User: The target is a DUF2845 domain-containing protein from an unclassified Dyella, possibly just one domain of it, and the binder is a 93-residue minibinder.

Target sequence: MRRLVLMSVLALASVAAHAASTLRIGSQVLTVGESASRAIQLLGEPSFKEPIETRHGGYVGQRWQYQRENSQVTTLTVIGGKVTKIEELSN

Starting design: GPPPSIEDYNDEQAAVLDDFLEAVDKGEPPSDEQFEKVRELMILAYKLAGLEIDELLEKWDAGPREFSYEELGDKVENVRNILEYLLEEAEAQ

Here is the predicted structure of the unmutated complex.
């Protein structure tokens, strides 16, 4: 066994994230521009938070990830205490 | 006019923010011209980020005496961070 090369080919799964201006939660809606507090009221605490920083380490805001029903993942971008982006990812 | 775009943020505009922060760091009062140029970049950053700017602009338009040097540095550094982030996001597209 002079050349055992295990090539791990990372197949890019076709996982598409879609930016949206609104997110439906039951009979209620979260809209881009609403407060981070409103997001917590509607979705609860995120399962994962990470800071958003520039290449030089300058703080910008946070990404909040929520694991939704039907294998959906929702990511909120929170800057200045506001939801500035909603991305939905279907797995 | 046309809607704001991160393409409106270029090297010359970045230098405006850097020069302002340098003046503040030296304890030098920014000129009226510097204050106005930064105003336009604050509007750009806040509009692109979807942030409310009315209270900040009201204070900014009341003049430089409404801010400590620390407040000026913090506000402008935040504007620079937002614009740099949006530029990085656009470049990753």
């Amino acid at each position: 066994m002079r050349r055992l090369v295990l090539m791990s080919v990372l197949a890019l799964a076709s996982v598409a994230a879609h930016a949206a201006s609104t997110l439906r939660i039951g009979s209620q809606v979260l809209t881009v521009g609403e407060s981070a507090s409103r997001a917590i009221q509607l979705l609860g605490e995120p399962s994962f938070k990470e800071p958003i920083e520039t290449r030089h380490g300058g703080y910008v805001g946070q990404r909040w990830q929520y694991q939704r029903e039907n294998s959906q993942v929702t990511t909120l971008t929170v800057i200045g205490g506001k939801v500035t982006k909603i991305e939905e990812l279907s797995n | 006019g046309p809607p704001p775009s991160i393409e409106d943020y270029n090297d010359e505009q970045a230098a405006v923010l850097d020069d302002f922060l340098e003046a503040v760091d030296k304890g030098e009062p920014p000129s009226d011209e510097q204050f106005e140029k930064v105003r336009e970049l604050m509007i750009l950053a806040y509009k692109l980020a979807g942030l409310e700017i009315d209270e900040l602009l009201e204070k900014w338009d009341a003049g430089p005496r409404e801010f400590s040097y620390e407040e000026l540095g913090d506000k402008v550094e935040n504007v620079r961070n937002i614009l740099e982030y949006l530029l990085e996001e656009a470049e990753a597209q």

How does the binder sit?

Expert: All structures and binding effects here come from computation, with nothing measured in a laboratory. The binder lays helix 4 across the target's strands and an adjoining loop. Its Tyr85 rests on target Ile52 and Val60, while its Asn81 hydrogen-bonds to the backbone of target Tyr59. Binder Glu88 and Glu91 form salt bridges with target Arg55, and binder Glu89 with target Arg63. From a binder loop, Leu51 reaches target Ile79, Lys82 and Thr84.

Each step makes substitutions in the template, the best design so far, and is compared with it.

User: What does Leu51Trp do?

Expert: It is expected to reduce affinity sharply. Leucine fits against target Ile79, Lys82 and Thr84, but with tryptophan no reliable binding arrangement emerges. The bulky ring may not suit the way this template sits.

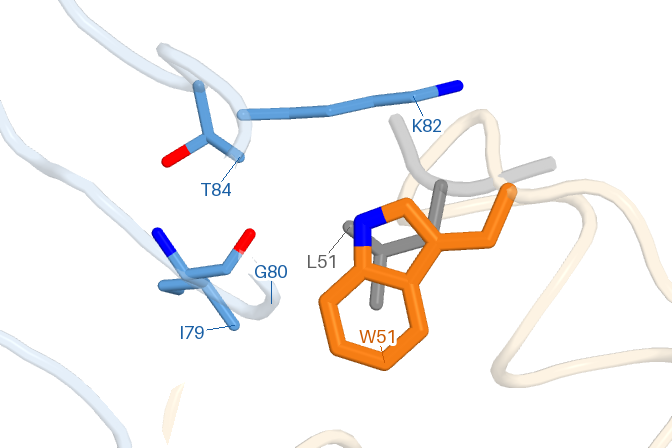
Leu51Trp near target Ile79, Lys82 and Thr84, with the old side chain gray, the new one orange and target residues blue. Throughout, dashed lines are the polar contacts of just the one model drawn; a bond that most other predictions lack is treated as absent in the text.

User: And Glu52Gln, Tyr85Glu and Glu89Leu together?

Expert: Computed binding goes far down, and the complex becomes uncertain. Binder Glu52 only grazed target Lys82, but position 85 now offers a charge to the hydrophobic target Ile52 and Val60, and Leu89 cannot pair with target Arg63. Either change could be costly.

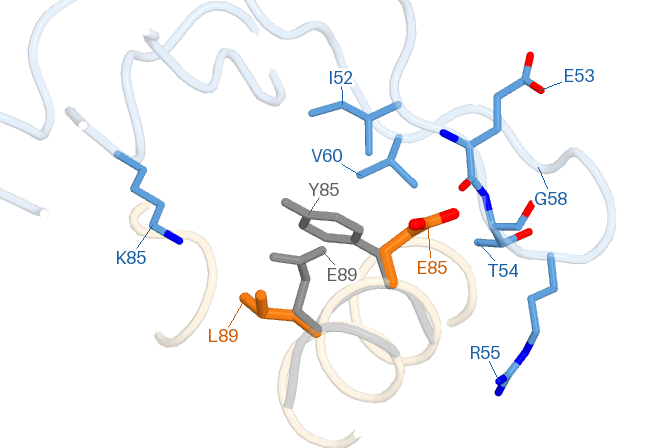
Tyr85Glu and Glu89Leu laid onto the template's pose, near target Ile52, Val60 and Lys85.

User: What about Asn81Gln?

Expert: It scores far below the template, with no dependable pose. The asparagine touched target Gly58 and bonded to the backbone of target Tyr59. Glutamine carries the same amide one carbon farther out, which may spoil that geometry.

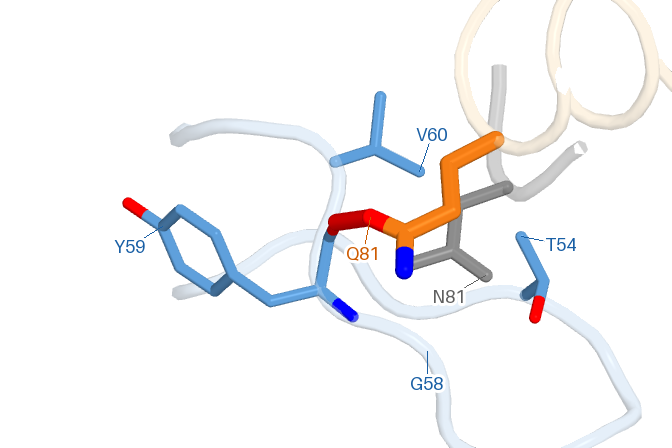
Asn81Gln beside target Gly58, Tyr59 and Val60.

User: How do Ala49Met, Glu52Leu and Glu88Leu fare?

Expert: The variant is predicted to bind much more weakly and finds no clear placement. Binder Ala49 and Glu52 were marginal contacts, whereas Glu88 lay against target Thr54 and held target Arg55 by both charge and a backbone hydrogen bond. Leucine can do neither, a plausible cause that this combination does not isolate.

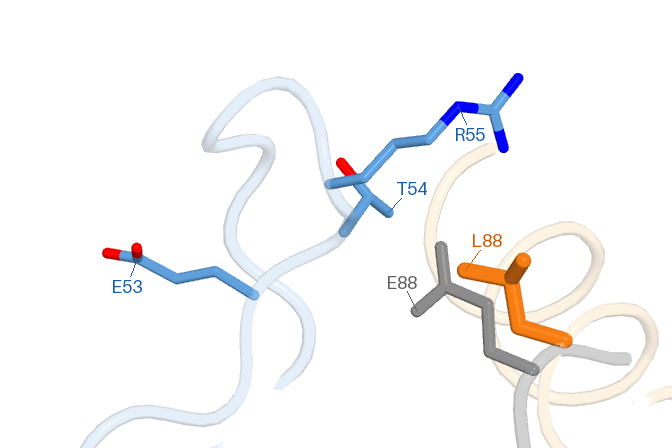
Glu88Leu near target Thr54 and Arg55.

User: What happens with Asn78Thr?

Expert: Predicted binding is essentially unchanged. Neither side chain makes a lasting contact with the target from this spot on helix 4, and the starting design remains the template.

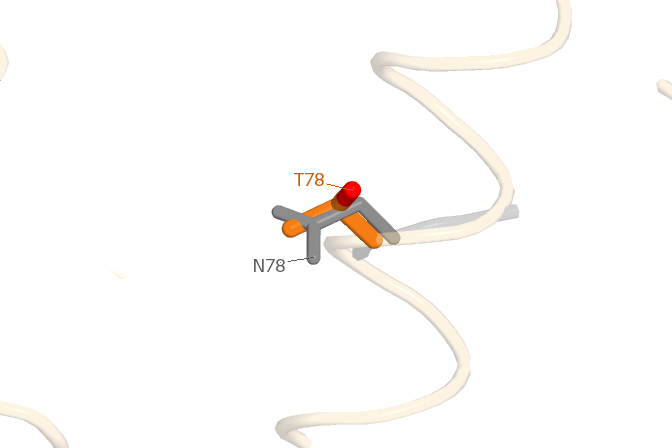
Asn78Thr, with no target residue close enough to draw.

User: And Tyr85Ala?

Expert: It comes out far behind in the prediction, without a trustworthy pose. A methyl group cannot cover target Ile52 and Val60 as the ring did, which suggests that this hydrophobic contact anchors the helix.

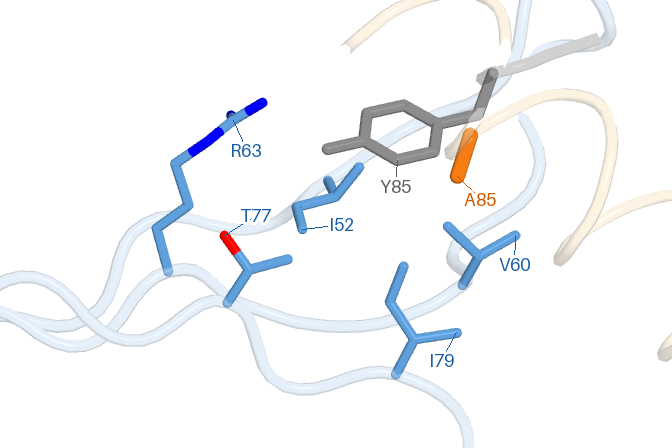
Tyr85Ala facing target Ile52, Val60, Thr77 and Ile79.

User: What if Leu51Trp, Asn81Gln and Leu86Phe come together?

Expert: They are expected to enhance affinity greatly, and all three enter the template. The binder shifts on the target. Its Trp51 lies against target Gly33 and Lys82 and hydrogen-bonds to the backbone of target Val83, something leucine's side chain cannot do. Binder Gln81 moves onto target Val60, and Phe86 reaches target Thr84, where Leu86 had no stable contact.

Binder Arg80 also gains a backbone bond to target Gly57, Glu84 settles against that glycine, and Tyr85 extends to target Thr77, although Glu88 packs less against target Arg55. Leu51Trp and Asn81Gln each scored far lower alone, so their value seems to depend on the combination and its new pose.

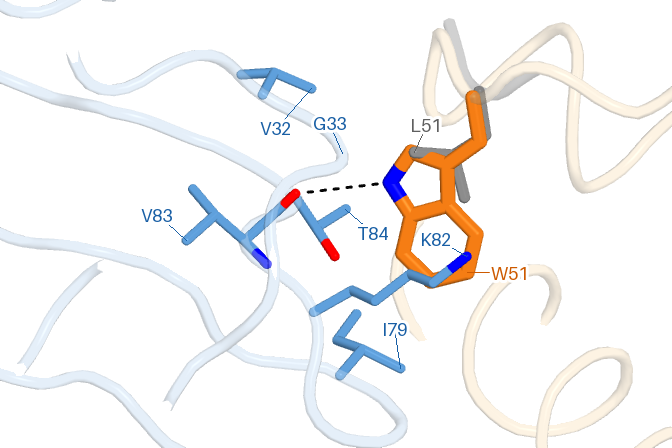
Leu51Trp near target Gly33, Lys82 and Val83, with the old binder laid onto the new pose.

User: What do Arg80Phe, Gln81Asn and Glu89Pro do from there?

Expert: Computed binding drops steeply, and the pose moves. Binder Asn81 still touches target Val60, but Phe80 loses the bond to target Gly57, and Pro89 loses the salt bridge that Glu89 now makes with target Lys85. Binder Glu91 also parts from target Arg55. Proline may distort the helix as well, though the causes cannot be separated.

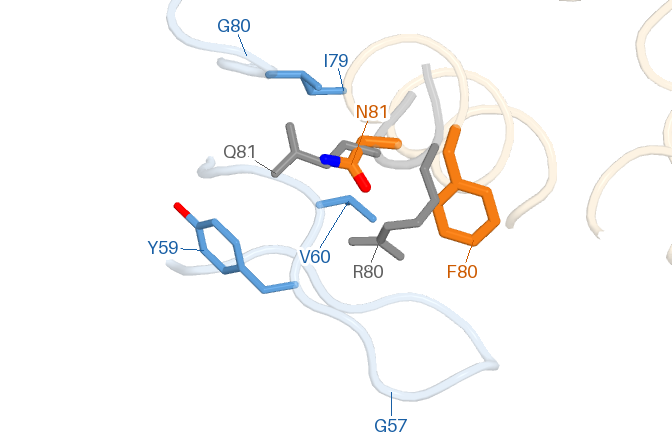
Gln81Asn and Arg80Phe near target Gly57, Tyr59 and Val60.

User: What about going back with Trp51Leu?

Expert: That scores far below the template and leaves the binder's placement unresolved. Leucine lacks both the broad ring that met target Gly33 and Lys82 and the NH that can bond to target Val83. With Gln81 and Phe86 present, the binder appears to depend on tryptophan.

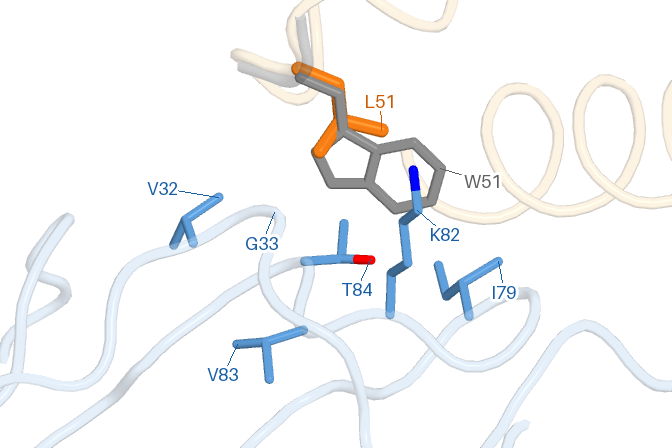
Trp51Leu laid onto the template's pose, near target Gly33, Lys82 and Val83.

User: And Arg80Met?

Expert: It is predicted to bind more weakly. Methionine is long but cannot donate arginine's hydrogen bond to the backbone of target Gly57, and binder Glu84 loses touch with that glycine too. Arginine probably helps secure this target loop.

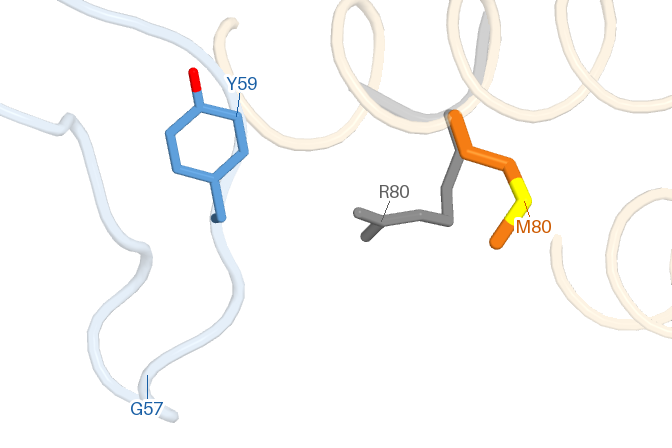
Arg80Met beside target Gly57 and Tyr59.

User: How does Ala49Phe do?

Expert: A large reduction in affinity is expected, and no convincing complex forms. The alanine, on helix 2, just brushes target Val32 and Thr84, so there may be too little room for a ring.

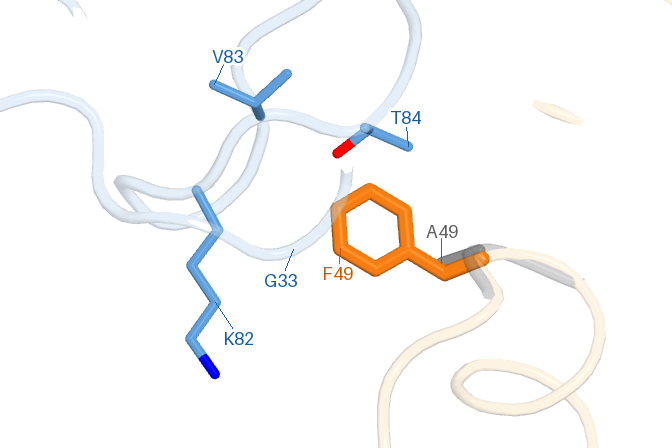
Ala49Phe laid onto the template's pose, near target Gly33, Val83 and Thr84.

User: What about Trp51Glu, Gln81Asn and Leu83Ser?

Expert: This variant falls far behind in the prediction, with no settled pose. It removes the ring contacting target Gly33, Lys82 and Val83 and shortens the side chain on target Val60. Binder Leu83 had no regular target contact. Losing tryptophan could be enough, given Trp51Leu, but the others may contribute.

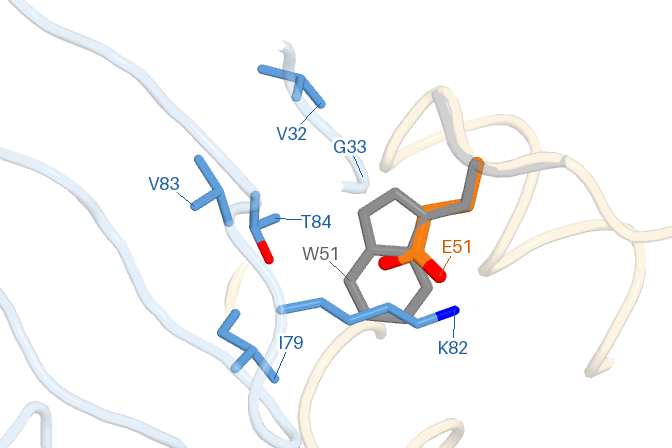
Trp51Glu laid onto the template's pose, near target Gly33, Lys82 and Val83.

User: And Ala14Gly, Glu88Arg and Glu91Asp?

Expert: Computed binding goes down heavily. Binder position 14 stays off the interface, and Asp91 keeps the salt bridge to target Arg55. Binder Arg88 gives up its own bridge to that residue. It reaches target Ile52 and the backbone of target Glu53, but sits near the like charge of target Arg63. Binder Arg80 and Glu84 also let go of target Gly57. The charge reversal is a likely but unproven cause.

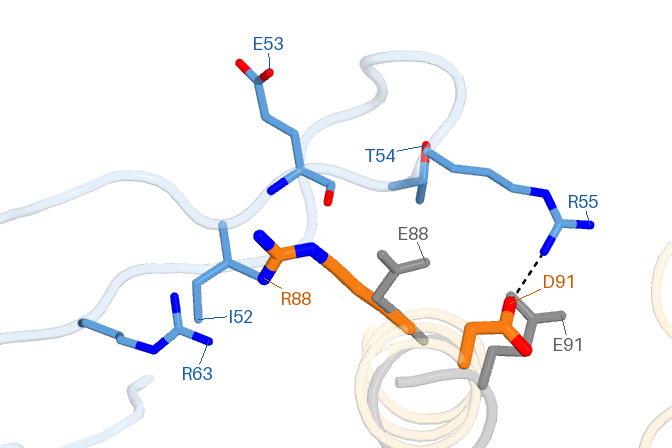
Glu88Arg and Glu91Asp near target Ile52, Glu53, Arg55 and Arg63.

User: What does Ala62Lys do?

Expert: It scores above the template and is carried forward. Neither residue at this helix 3 position holds a contact with the target. Binder Trp51 gains packing on target Ile79, and Glu88 on target Arg55, but the contacts do not explain how lysine brings that about.

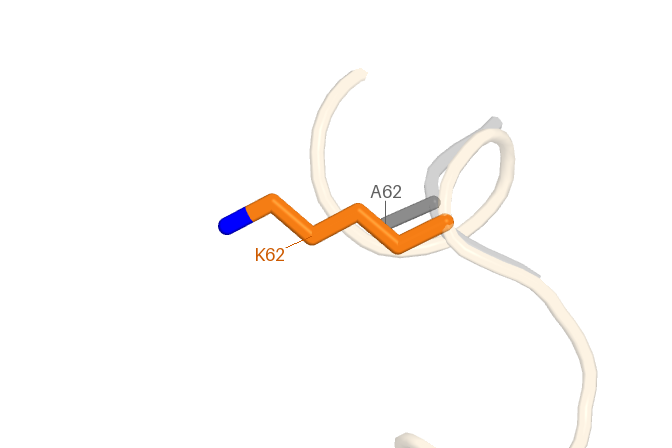
Ala62Lys, with no target residue near enough to show.

User: And Glu91Gln?

Expert: It is expected to reduce affinity. Glutamine still touches and hydrogen-bonds to target Arg55, but the salt bridge is gone, so the charge itself seems to matter. Binder Glu88 also loses packing on that arginine, and Arg80 loses a backbone bond to target Tyr59.

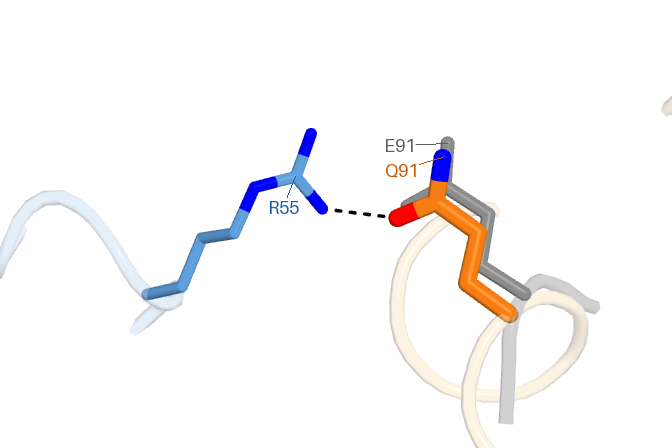
Glu91Gln beside target Arg55.

User: What does Asn78Thr do on this template?

Expert: Here it is predicted to bind more tightly, and it joins the template. Asparagine only skimmed target Gly80, while threonine's branched side chain sits against it. That may outweigh the loss of binder Trp51's contact with target Ile79 and of Glu88's packing and backbone bond with target Arg55. In the starting pose, where position 78 had no steady partner, the same substitution was neutral.

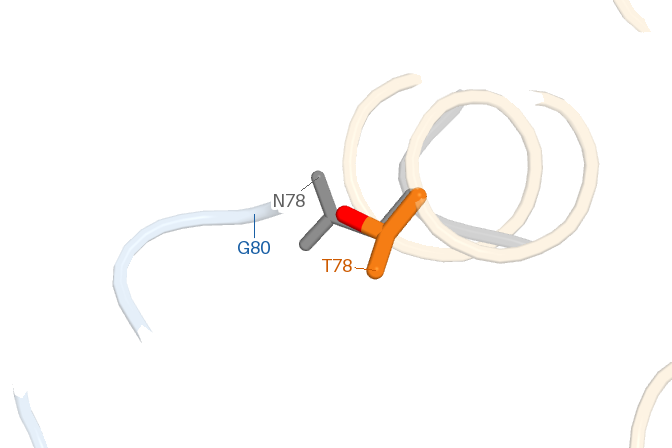
Asn78Thr next to target Gly80.

User: How about Tyr85Arg?

Expert: It scores far lower, and the pose is no longer credible. The tyrosine now spans target Ile52, Val60, Thr77 and Ile79 and hydrogen-bonds to target Lys85. A flexible, positive side chain is probably a poor match for that largely hydrophobic patch with a lysine at its edge.

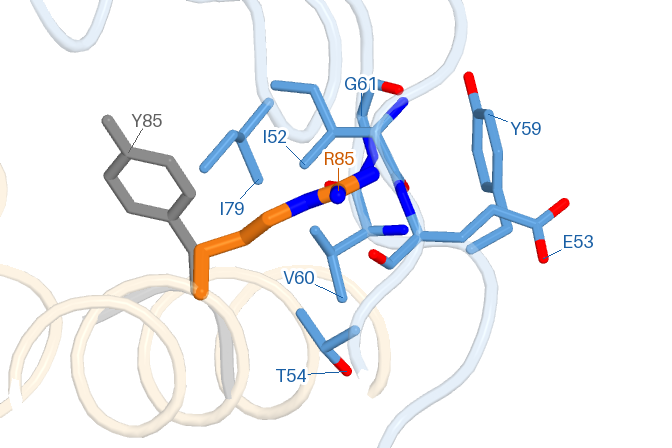
Tyr85Arg laid onto the template's pose, near target Ile52, Val60 and Ile79.

User: And Gly50Leu, Glu84Phe and Glu89Asp?

Expert: Together they come out far behind in the prediction, with no reliable docking. Binder Gly50 lay just beside target Val32 and Glu84 against target Gly57, so bulkier residues might crowd either spot. The shorter Asp89 might not reach target Lys85. Their separate effects are unknown.

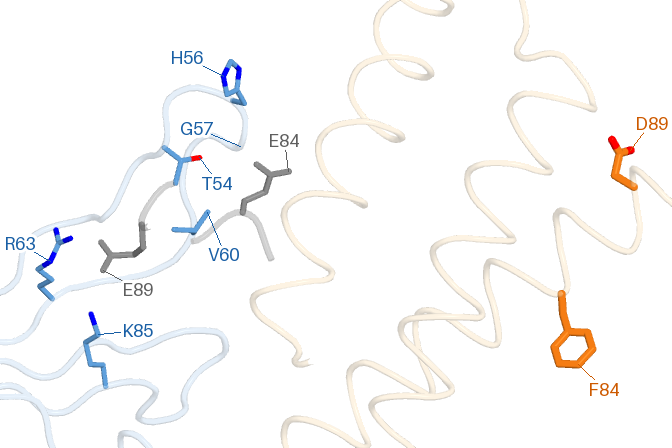
Glu84Phe and Glu89Asp laid onto the template's pose, near target Gly57, Arg63 and Lys85.

User: What happens with Ala49Ser?

Expert: Computed binding goes down. Serine brushes target Val32 and Thr84 just as alanine did, so the local contacts offer no explanation. Farther away, binder Glu88 regains contacts with target Arg55, but Arg80 loses its bonds to target Gly57 and Tyr59, and Glu84 leaves target Gly57.

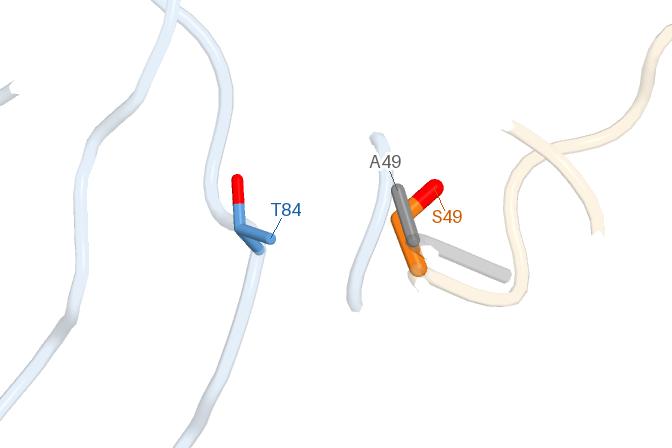
Ala49Ser beside target Thr84.

User: Which design is best overall?

Expert: The one carrying Leu51Trp, Ala62Lys, Asn78Thr, Asn81Gln and Leu86Phe. It is predicted to bind far more tightly than the start, with a confidently modelled interface.

Final design: GPPPSIEDYNDEQAAVLDDFLEAVDKGEPPSDEQFEKVRELMILAYKLAGWEIDELLEKWDKGPREFSYEELGDKVETVRQILEYFLEEAEAQ

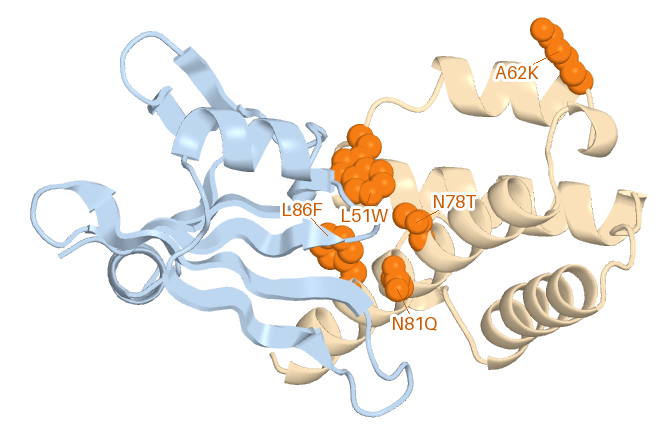
The whole final complex, with the target pale blue, the binder pale orange and side chains that differ from the start as orange spheres.

User: So what does this target want from a binder?

Expert: The predictions favor aromatic anchors: binder Tyr85 over target Ile52, Val60, Thr77 and Ile79, and binder Trp51 against target Gly33, Lys82 and Val83. Tryptophan is favored in the company of Gln81, on target Val60, and Phe86, on target Thr84.

Around these, they favor acidic residues at binder positions 88 and 91 for target Arg55 and at 89 for target Lys85, with the clearest evidence at 91. Binder Arg80 supplies hydrogen bonds to the backbone of target Gly57 and Tyr59, and Thr78 fits against target Gly80. Binder Lys62 helps without an evident direct contact.

They disfavor a small or charged residue at binder position 85, phenylalanine or serine in place of Ala49, and the loss of Arg80's hydrogen bonds or the charges facing target Arg55.